A glutamate on a loop of the target lends its charged side chain and its backbone to a binding site that also takes in a helix and the edges of several strands. The target is a Streptomyces protein of the polyketide cyclase / dehydrase and lipid transport family, and the binder is a nanobody. All structures and outcomes here are computed predictions, plausible but never measured.

Target sequence: MATFRFDTRVAQDPDRVWAVLTDVSMIPQWFPAVQEAHFDGTHRRLTTAEGTLKSLVVTKDDALRRFQYRFVEGMPQPIDFHLGTIDVLPDASGSRVVYSQEILPETLAPIVERAVGEGIAGIARYFAAHS

Starting nanobody: EVQLVESGGGVVQPGGSLRLSCAASGFTFSSYIMSWVRQAPGKGPEWVSAISKDGRRAYYADSVKGRFTISRDNSKNTLYLQMNSLRPEDTALYYCAKDTYSFFKIRYDISSQGTLVTVSS

Structure prediction before any mutation:
């Protein structure tokens, strides 16, 4: 199983960061590859130049500030296992955002590595520009 | 001009070993994830392995995991594939590839001649 974890610190308090990162409609603001994002109450549908990804939201825990999702449609090969996790933690200078993903089969791992890396960098840029 | 030149293929018995090399030029090698892709006679391309930009993370197809090792030397612009415990089903034309991944698609941009590996008794 391939696993990836990245983090960044942002100046905003955890509740503000949590509100942005759990609002599916805000994804295009911090993840440039996503052109549109829609949430139907259980699934996210993300539109990109290369097609549509669909994911199931499996955790939204406001007490932990933990958001987890699983890709269900749109990956180039069948998924044996996938989990994406975003955690928003208190930090002395605001918040720490931890973004991780796990994936099988490993043929999908480079896609996931790029997505998590671009995602955490986009989060950092968004909050730096919206202080 | 982007160029990828594979070498090190040949004929080997089952259980044997080969080391493939890919010489890269015409782009900043260290800025790209690099992959090995193979194509057996009469079949479509099959992803074999990929390696991160800095060479610290490697990924393998289940069919080769534990037998093949991908590596890179960014100072020499060279990608490698060490193939051990070779099987007849590893017989294929092997290509190296730059930028085999988009945001959520896998691309096999094969622009080279490849190197032939034949595993037979």
């Amino acid at each position: 199983m391939a696993t990836f974890r990245f983090d960044t610190r942002v100046a905003q308090d955890p509740d503000r960061v949590w509100a942005v990162l759990t609002d599916v409609s805000m994804i295009p603001q911090w993840f440039p590859a996503v052109q549109e994002a829609h949430f139907d109450g259980t699934h996210r549908r993300l539109t990109t130049a290369e097609g549509t990804l669909k994911s199931l939201v499996v955790t939204k825990d406001d007490a932990l500030r933990r958001f987890q999702y699983r890709f269900v449609e749109g990956m180039p090969q069948p998924i044996d296992f996938h989990l994406g996790t975003i955690d928003v933690l208190p930090d002395a200078s605001g918040s720490r955002v931890v973004y991780s993903q796990e994936i099988l089969p490993e043929t999908l791992a480079p896609i996931v590595e790029r997505a998590v890396g671009e995602g955490i960098a986009g989060i950092a840029r968004y909050f730096a520009a919206h202080s | 001009e982007v160029q990828l030149v594979e070498s090190g293929g040949g004929v080997v018995q089952p259980g044997g070993s080969l080391r493939l090399s890919c010489a890269a030029s015409g782009f900043t090698f260290s800025s790209y994830i690099m992959s090995w892709v193979r194509q057996a006679p009469g079949k479509g391309p099959e992803w074999v392995s990929a390696i991160s930009k800095d060479g610290r993370r490697a990924y393998y197809a289940d069919s080769v995991k534990g037998r093949f090792t991908i590596s890179r030397d960014n100072s020499k612009n060279t990608l490698y594939l060490q193939m051990n415990s070779l099987r007849p089903e590893d017989t294929a034309l092997y290509y190296c590839a730059k930028d085999t991944y988009s945001f959520f698609k896998i691309r096999y941009d094969i622009s080279s001649q490849g190197t032939l590996v034949t595993v037979s008794s």

Numbering runs sequentially along each chain and follows no antibody scheme. The glutamate is target E50, and it faces the binder's third hypervariable loop, CDR3. Each round makes one or more swaps in the baseline, the best design so far, and is judged against it.

Round 1. What happens when the binder's CDR3 takes I to T at position 106?

Result: Predicted binding is reduced. Binder I106 rests against target P76 and I111, whereas the threonine variant has no reliable placement. A smaller, more polar side chain probably suits this nonpolar patch less well.

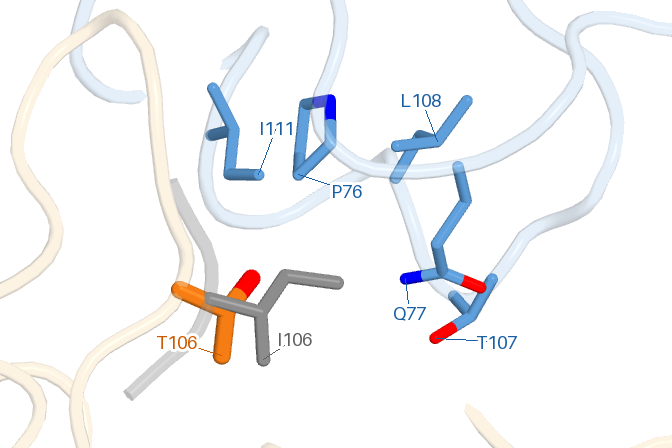
I to T at position 106, with the old side chain gray, the new one orange and target residues, including P76 and I111, blue. Throughout, dashed lines are the polar contacts of just the one model drawn; only those that persist from model to model count as bonds in the text.

Round 2. How does CDR3 fare with F to W at positions 103 and 104, plus K to R at position 105?

Result: The combination is predicted to be harmful. In the baseline, binder F103 touches target F31, A33, T48 and L53, binder F104 lies along the E50 loop, and binder K105 hydrogen-bonds to that glutamate's backbone. The variant's position is uncertain, so contacts cannot show which swap is responsible.

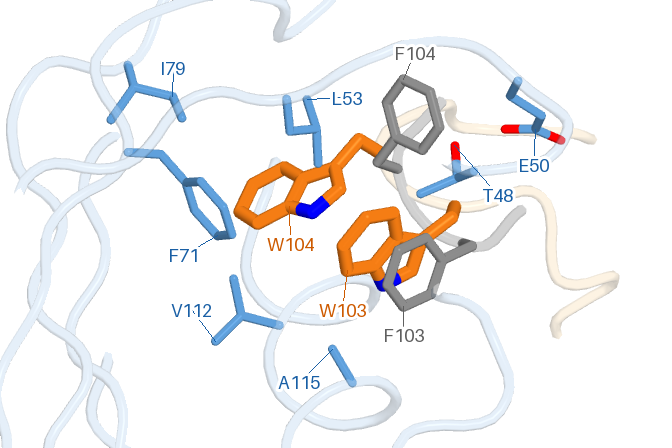
F to W at positions 103 and 104, with target T48, E50 and L53.

Round 3. What about Y to A at position 59, at the edge of CDR2, with F to N at position 103?

Result: Predicted binding is greatly reduced. Binder Y59 covers target A2, F4, A109 and P110 and hydrogen-bonds to E113, while binder F103 occupies its own nonpolar patch. Without the two rings, no convincing complex forms, plausibly because too much hydrophobic surface is lost.

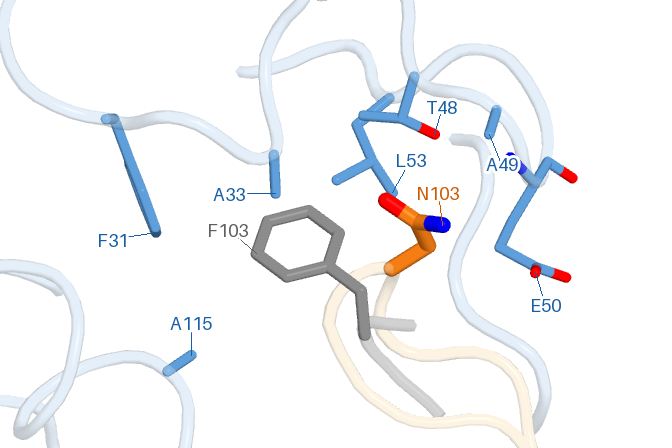
F to N at position 103, with target F31, A33, T48 and L53.

Round 4. What does F to W at position 103 do alone?

Result: It is predicted to be harmless, with binding about unchanged. Binder W103 keeps target F31, A33 and L53 and trades T48 for A115. Hydrogen bonds from binder positions 103 and 105 to target E50 disappear. The patch seems to accept a larger ring without rewarding it, and the starting design remains the baseline.

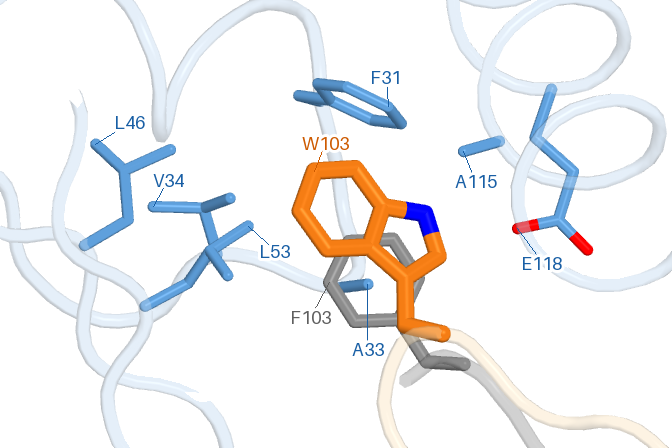
F to W at position 103, with target F31, A33, L53 and A115.

Round 5. What follows from Y to F at position 101 with F to W at position 104?

Result: This pair is predicted to be very harmful. Binder Y101 lies on target P110 and I111 and hydrogen-bonds to the backbone of T107, through a hydroxyl that phenylalanine lacks. Tryptophan adds bulk where binder F104 meets target T48, G51 and G74. Either could matter, but the variant cannot be placed with confidence.

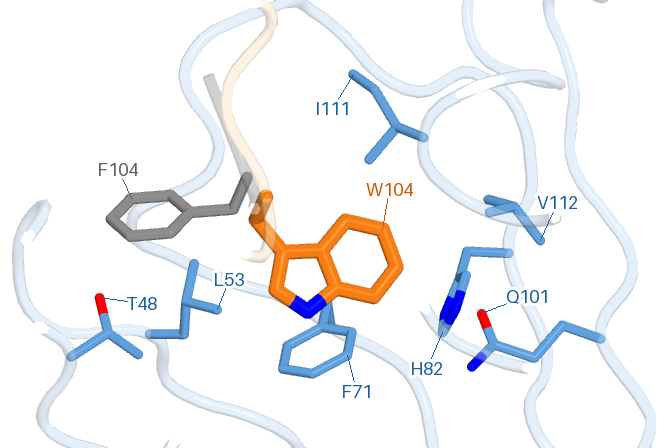
F to W at position 104, with target T48, L53 and F71.

Round 6. How does Y to K at position 59 compare with the baseline?

Result: Predicted binding is sharply reduced, and no dependable arrangement emerges. Lysine might in principle pair with target E113, but its flexible, charged chain is probably a poor substitute for a ring lying across target A2, F4, A109 and P110.

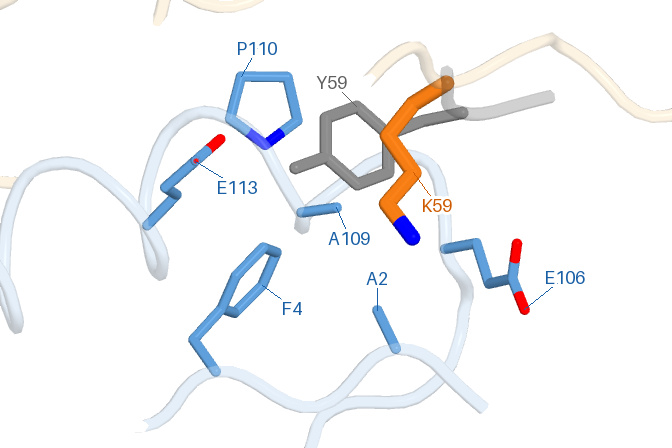
Y to K at position 59, with target F4, P110 and E113.

Round 7. And Y to W at position 59?

Result: Predicted binding is improved, and this becomes the baseline. Binder W59 gives up tyrosine's contact with target A2 and its hydrogen bond to E113, but lies against F4, E106, A109, P110 and E113. Binder I33 also reaches target P110. The broader ring appears to cover the helix better.

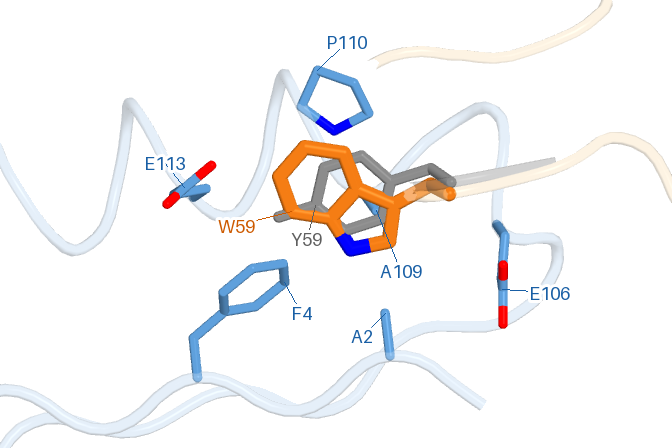
Y to W at position 59, with target F4, E106, P110 and E113.

Round 8. What comes of F to L at position 103 with F to T at position 104?

Result: The pair is predicted to be helpful, and both swaps carry forward. Binder L103 keeps target T48 and A115 and gains L53, but leaves F31, A33 and E50. Binder T104 covers less than phenylalanine did, retaining target G51 and L53 while adding a hydrogen bond to the E50 backbone. Binder Y101 loses its bond to target T107. Smaller side chains may fit better beside this loop, though neither swap can be credited alone.

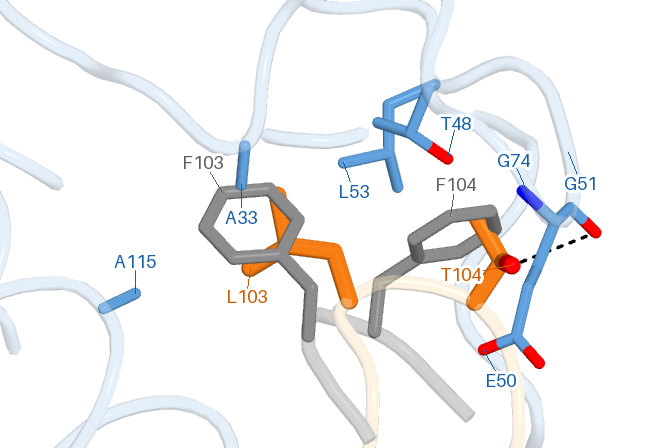
F to L at position 103 and F to T at position 104, with target T48, E50 and L53.

Round 9. What is the effect of R to S at position 57, D to W at position 99 and Y to G at position 101?

Result: Together they improve predicted binding and join the baseline. Binder D99 has no lasting contact, whereas W99 lies against target P110, I111 and R114, much the surface that binder Y101 vacates. Binder G101 only grazes target R114, and S57 loses arginine's faint touch on target T3 and F4. Binder L103 shifts from target L53 to F31. Glycine may make room for tryptophan to take over on the helix.

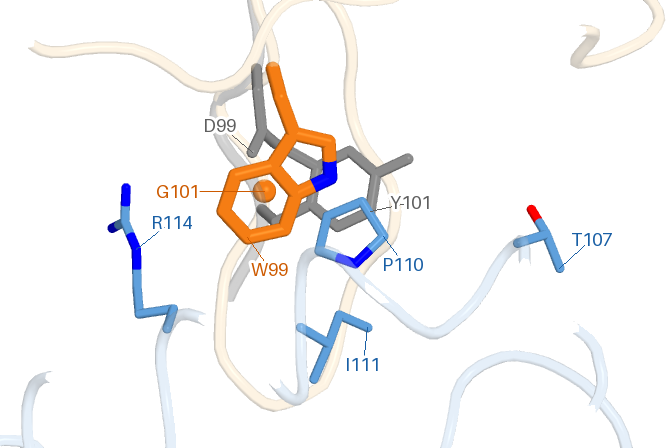
D to W at position 99 and Y to G at position 101, with target P110, I111 and R114.

Round 10. What if L to D at position 103 accompanies R to Y at position 107?

Result: Predicted binding is greatly reduced, leaving no trustworthy complex. Aspartate brings a charge where binder L103 meets nonpolar target F31, A33 and A115, and tyrosine cannot reproduce the salt bridge from binder R107 to target E50. Both are plausible costs.

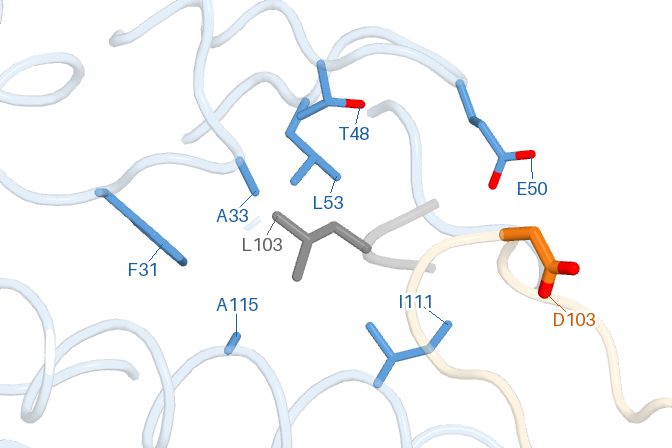
L to D at position 103, laid onto the earlier design's pose, with target F31, A33 and A115.

Round 11. How about T to A at position 104 with I to V at position 106?

Result: These swaps are predicted to be very harmful. Alanine lacks the hydroxyl that links binder T104 to the target's E50 backbone, and valine shortens the side chain that meets target P76 and Q77. The variant's placement is unresolved, so these explanations are tentative.

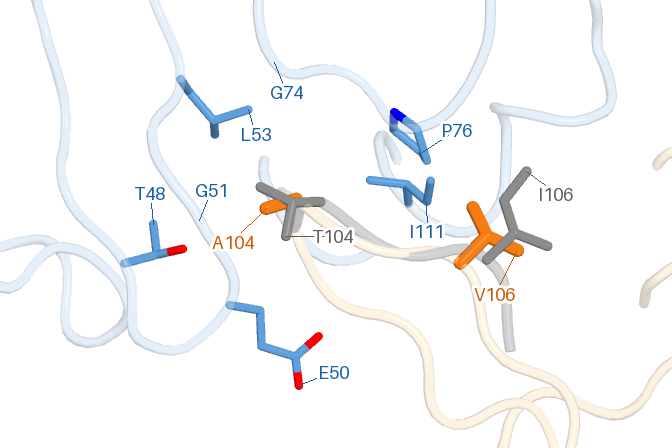
T to A at position 104 and I to V at position 106, with target E50, G51 and P76.

Round 12. What happens with I to V at position 33, in CDR1, and W to Y at position 59?

Result: Predicted binding is reduced. Binder V33 touches target P110 as isoleucine does, but binder Y59 loses target E106, P110 and E113, and binder L103 slips off target A33. The contacts point toward position 59 without proving it responsible.

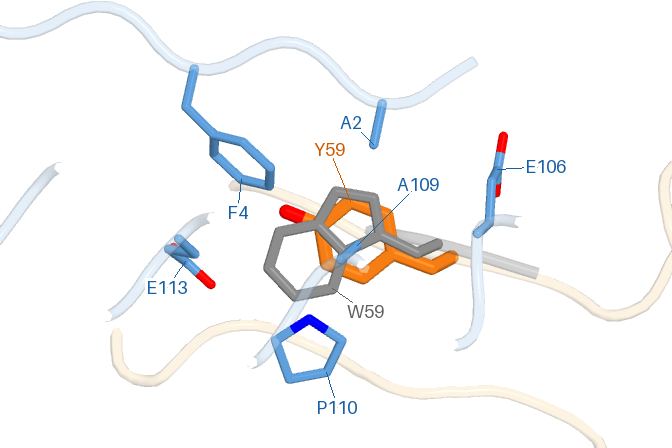
W to Y at position 59, with target E106, P110 and E113.

Round 13. What does W to Y at position 59 do by itself?

Result: The swap is predicted to be harmful. Tyrosine retains target A2, F4, E106 and A109 but misses P110 and E113. This supports the inference that tryptophan's advantage is its reach along the helix.

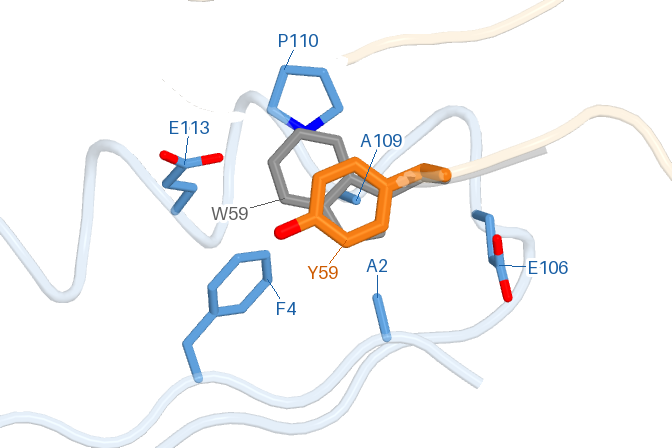
W to Y at position 59, with target A2, F4, A109 and P110.

Round 14. How does W to P at position 99 fare?

Result: Predicted binding is strongly reduced. Binder P99 keeps target P110 and makes a backbone hydrogen bond to R114, but tryptophan's packing against I111 and R114 is gone. Binder W59 also loses target P110 and E113. Binder K53 gains a salt bridge to target E113, and binder L103 trades target F31 for L53 and F71, apparently too little to offset the poorer coverage of the helix.

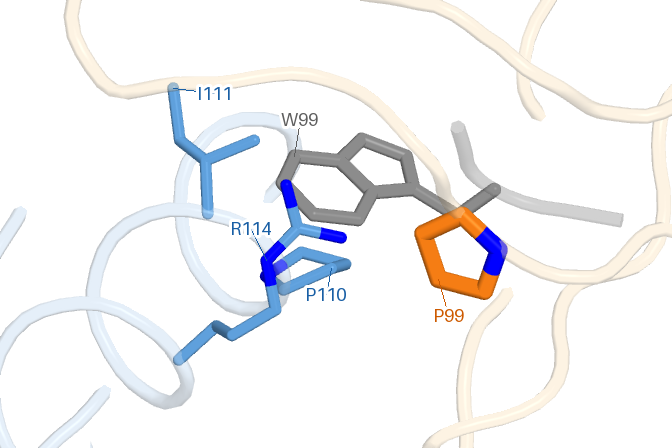
W to P at position 99, with target P110, I111 and R114.

Round 15. What about I to V at position 106 on its own?

Result: It is predicted to be harmful. Binder I106 spans target P76 and Q77, while valine, a carbon shorter, reaches only P76. Since the similarly sized threonine also falls short in round 1, length probably matters here.

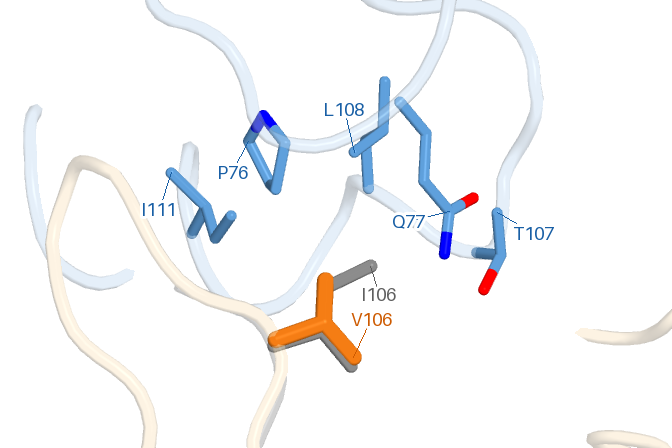
I to V at position 106, with target P76 and Q77.

Round 16. And R to Y at position 107 alone?

Result: Predicted binding is much reduced. Tyrosine still touches target E50, but arginine's salt bridge is lost. Binder L103 moves from target A33 and A115 to L53, and binder I106 from target Q77 to I111. The charge pair may both attract the target and position CDR3.

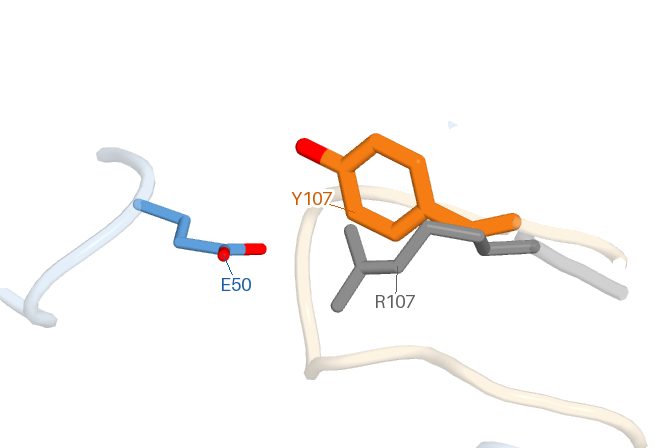
R to Y at position 107, with target E50.

Round 17. What follows from S to F at position 102 with T to L at position 104?

Result: The pair is predicted to be very harmful. Binder F102 meets target A33, E50, R114 and E118, and binder L104 lies along target E50 to L53, bonding to E50 through its own backbone. However, both hydroxyl bonds to E50 vanish, as do binder R107's salt bridge and binder L103's contact with target A33. Added packing seems a poor exchange for this polar network.

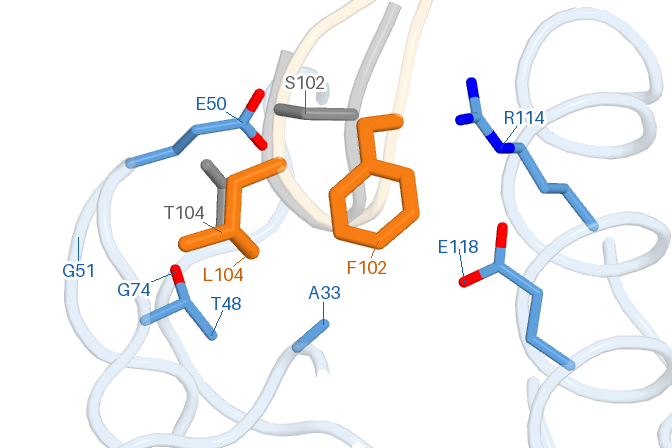
S to F at position 102 and T to L at position 104, with target A33, E50 and R114.

Round 18. What comes of W to Y at position 59, W to D at position 99 and G to Y at position 101?

Result: Predicted binding is greatly reduced. Binder D99 forms a salt bridge with target R114, binder Y101 touches target A33 and R114 and hydrogen-bonds to E118, and binder L103 gains target T48 and L53. Yet positions 59 and 99 no longer cover target P110, I111 and E113, a loss that probably outweighs those gains.

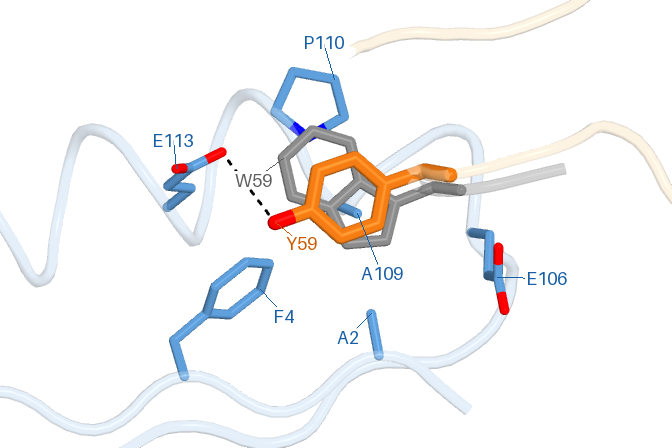
W to Y at position 59, with target F4, P110 and E113.

The best design overall is the baseline set in round 9, with predicted binding greatly improved over the start. It carries S57, W59, W99, G101, L103 and T104.

Final nanobody: EVQLVESGGGVVQPGGSLRLSCAASGFTFSSYIMSWVRQAPGKGPEWVSAISKDGRSAWYADSVKGRFTISRDNSKNTLYLQMNSLRPEDTALYYCAKWTGSLTKIRYDISSQGTLVTVSS

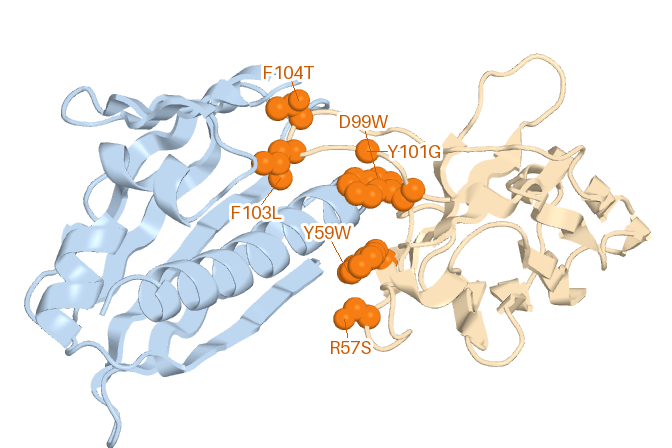
The whole final complex, with the target pale blue, the binder pale orange and side chains that differ from the start as orange spheres.

Against this target, the predictions favor broad aromatic cover of the helix around P110. Tryptophan serves best among the residues tried at binder positions 59 and 99, the latter alongside glycine at 101. Binder I33 also touches target P110, while binder W47, Y60 and K65 hold target E106 through packing, a backbone hydrogen bond and a salt bridge, though no round varies those three.

Around target E50, the predictions favor polar partners: a positive arginine at binder position 107 and, on the evidence of combined swaps, small hydroxyl side chains at 102 and 104. Nearby, binder position 103 suits a hydrophobic residue such as leucine facing target F31, A33 and A115, and position 106 suits isoleucine against target P76.

The changes to avoid are those that shrink either tryptophan, shorten I106 or remove the charge of R107, and probably also those that make position 103 polar or put bulky nonpolar groups in place of the hydroxyls beside the target's glutamate.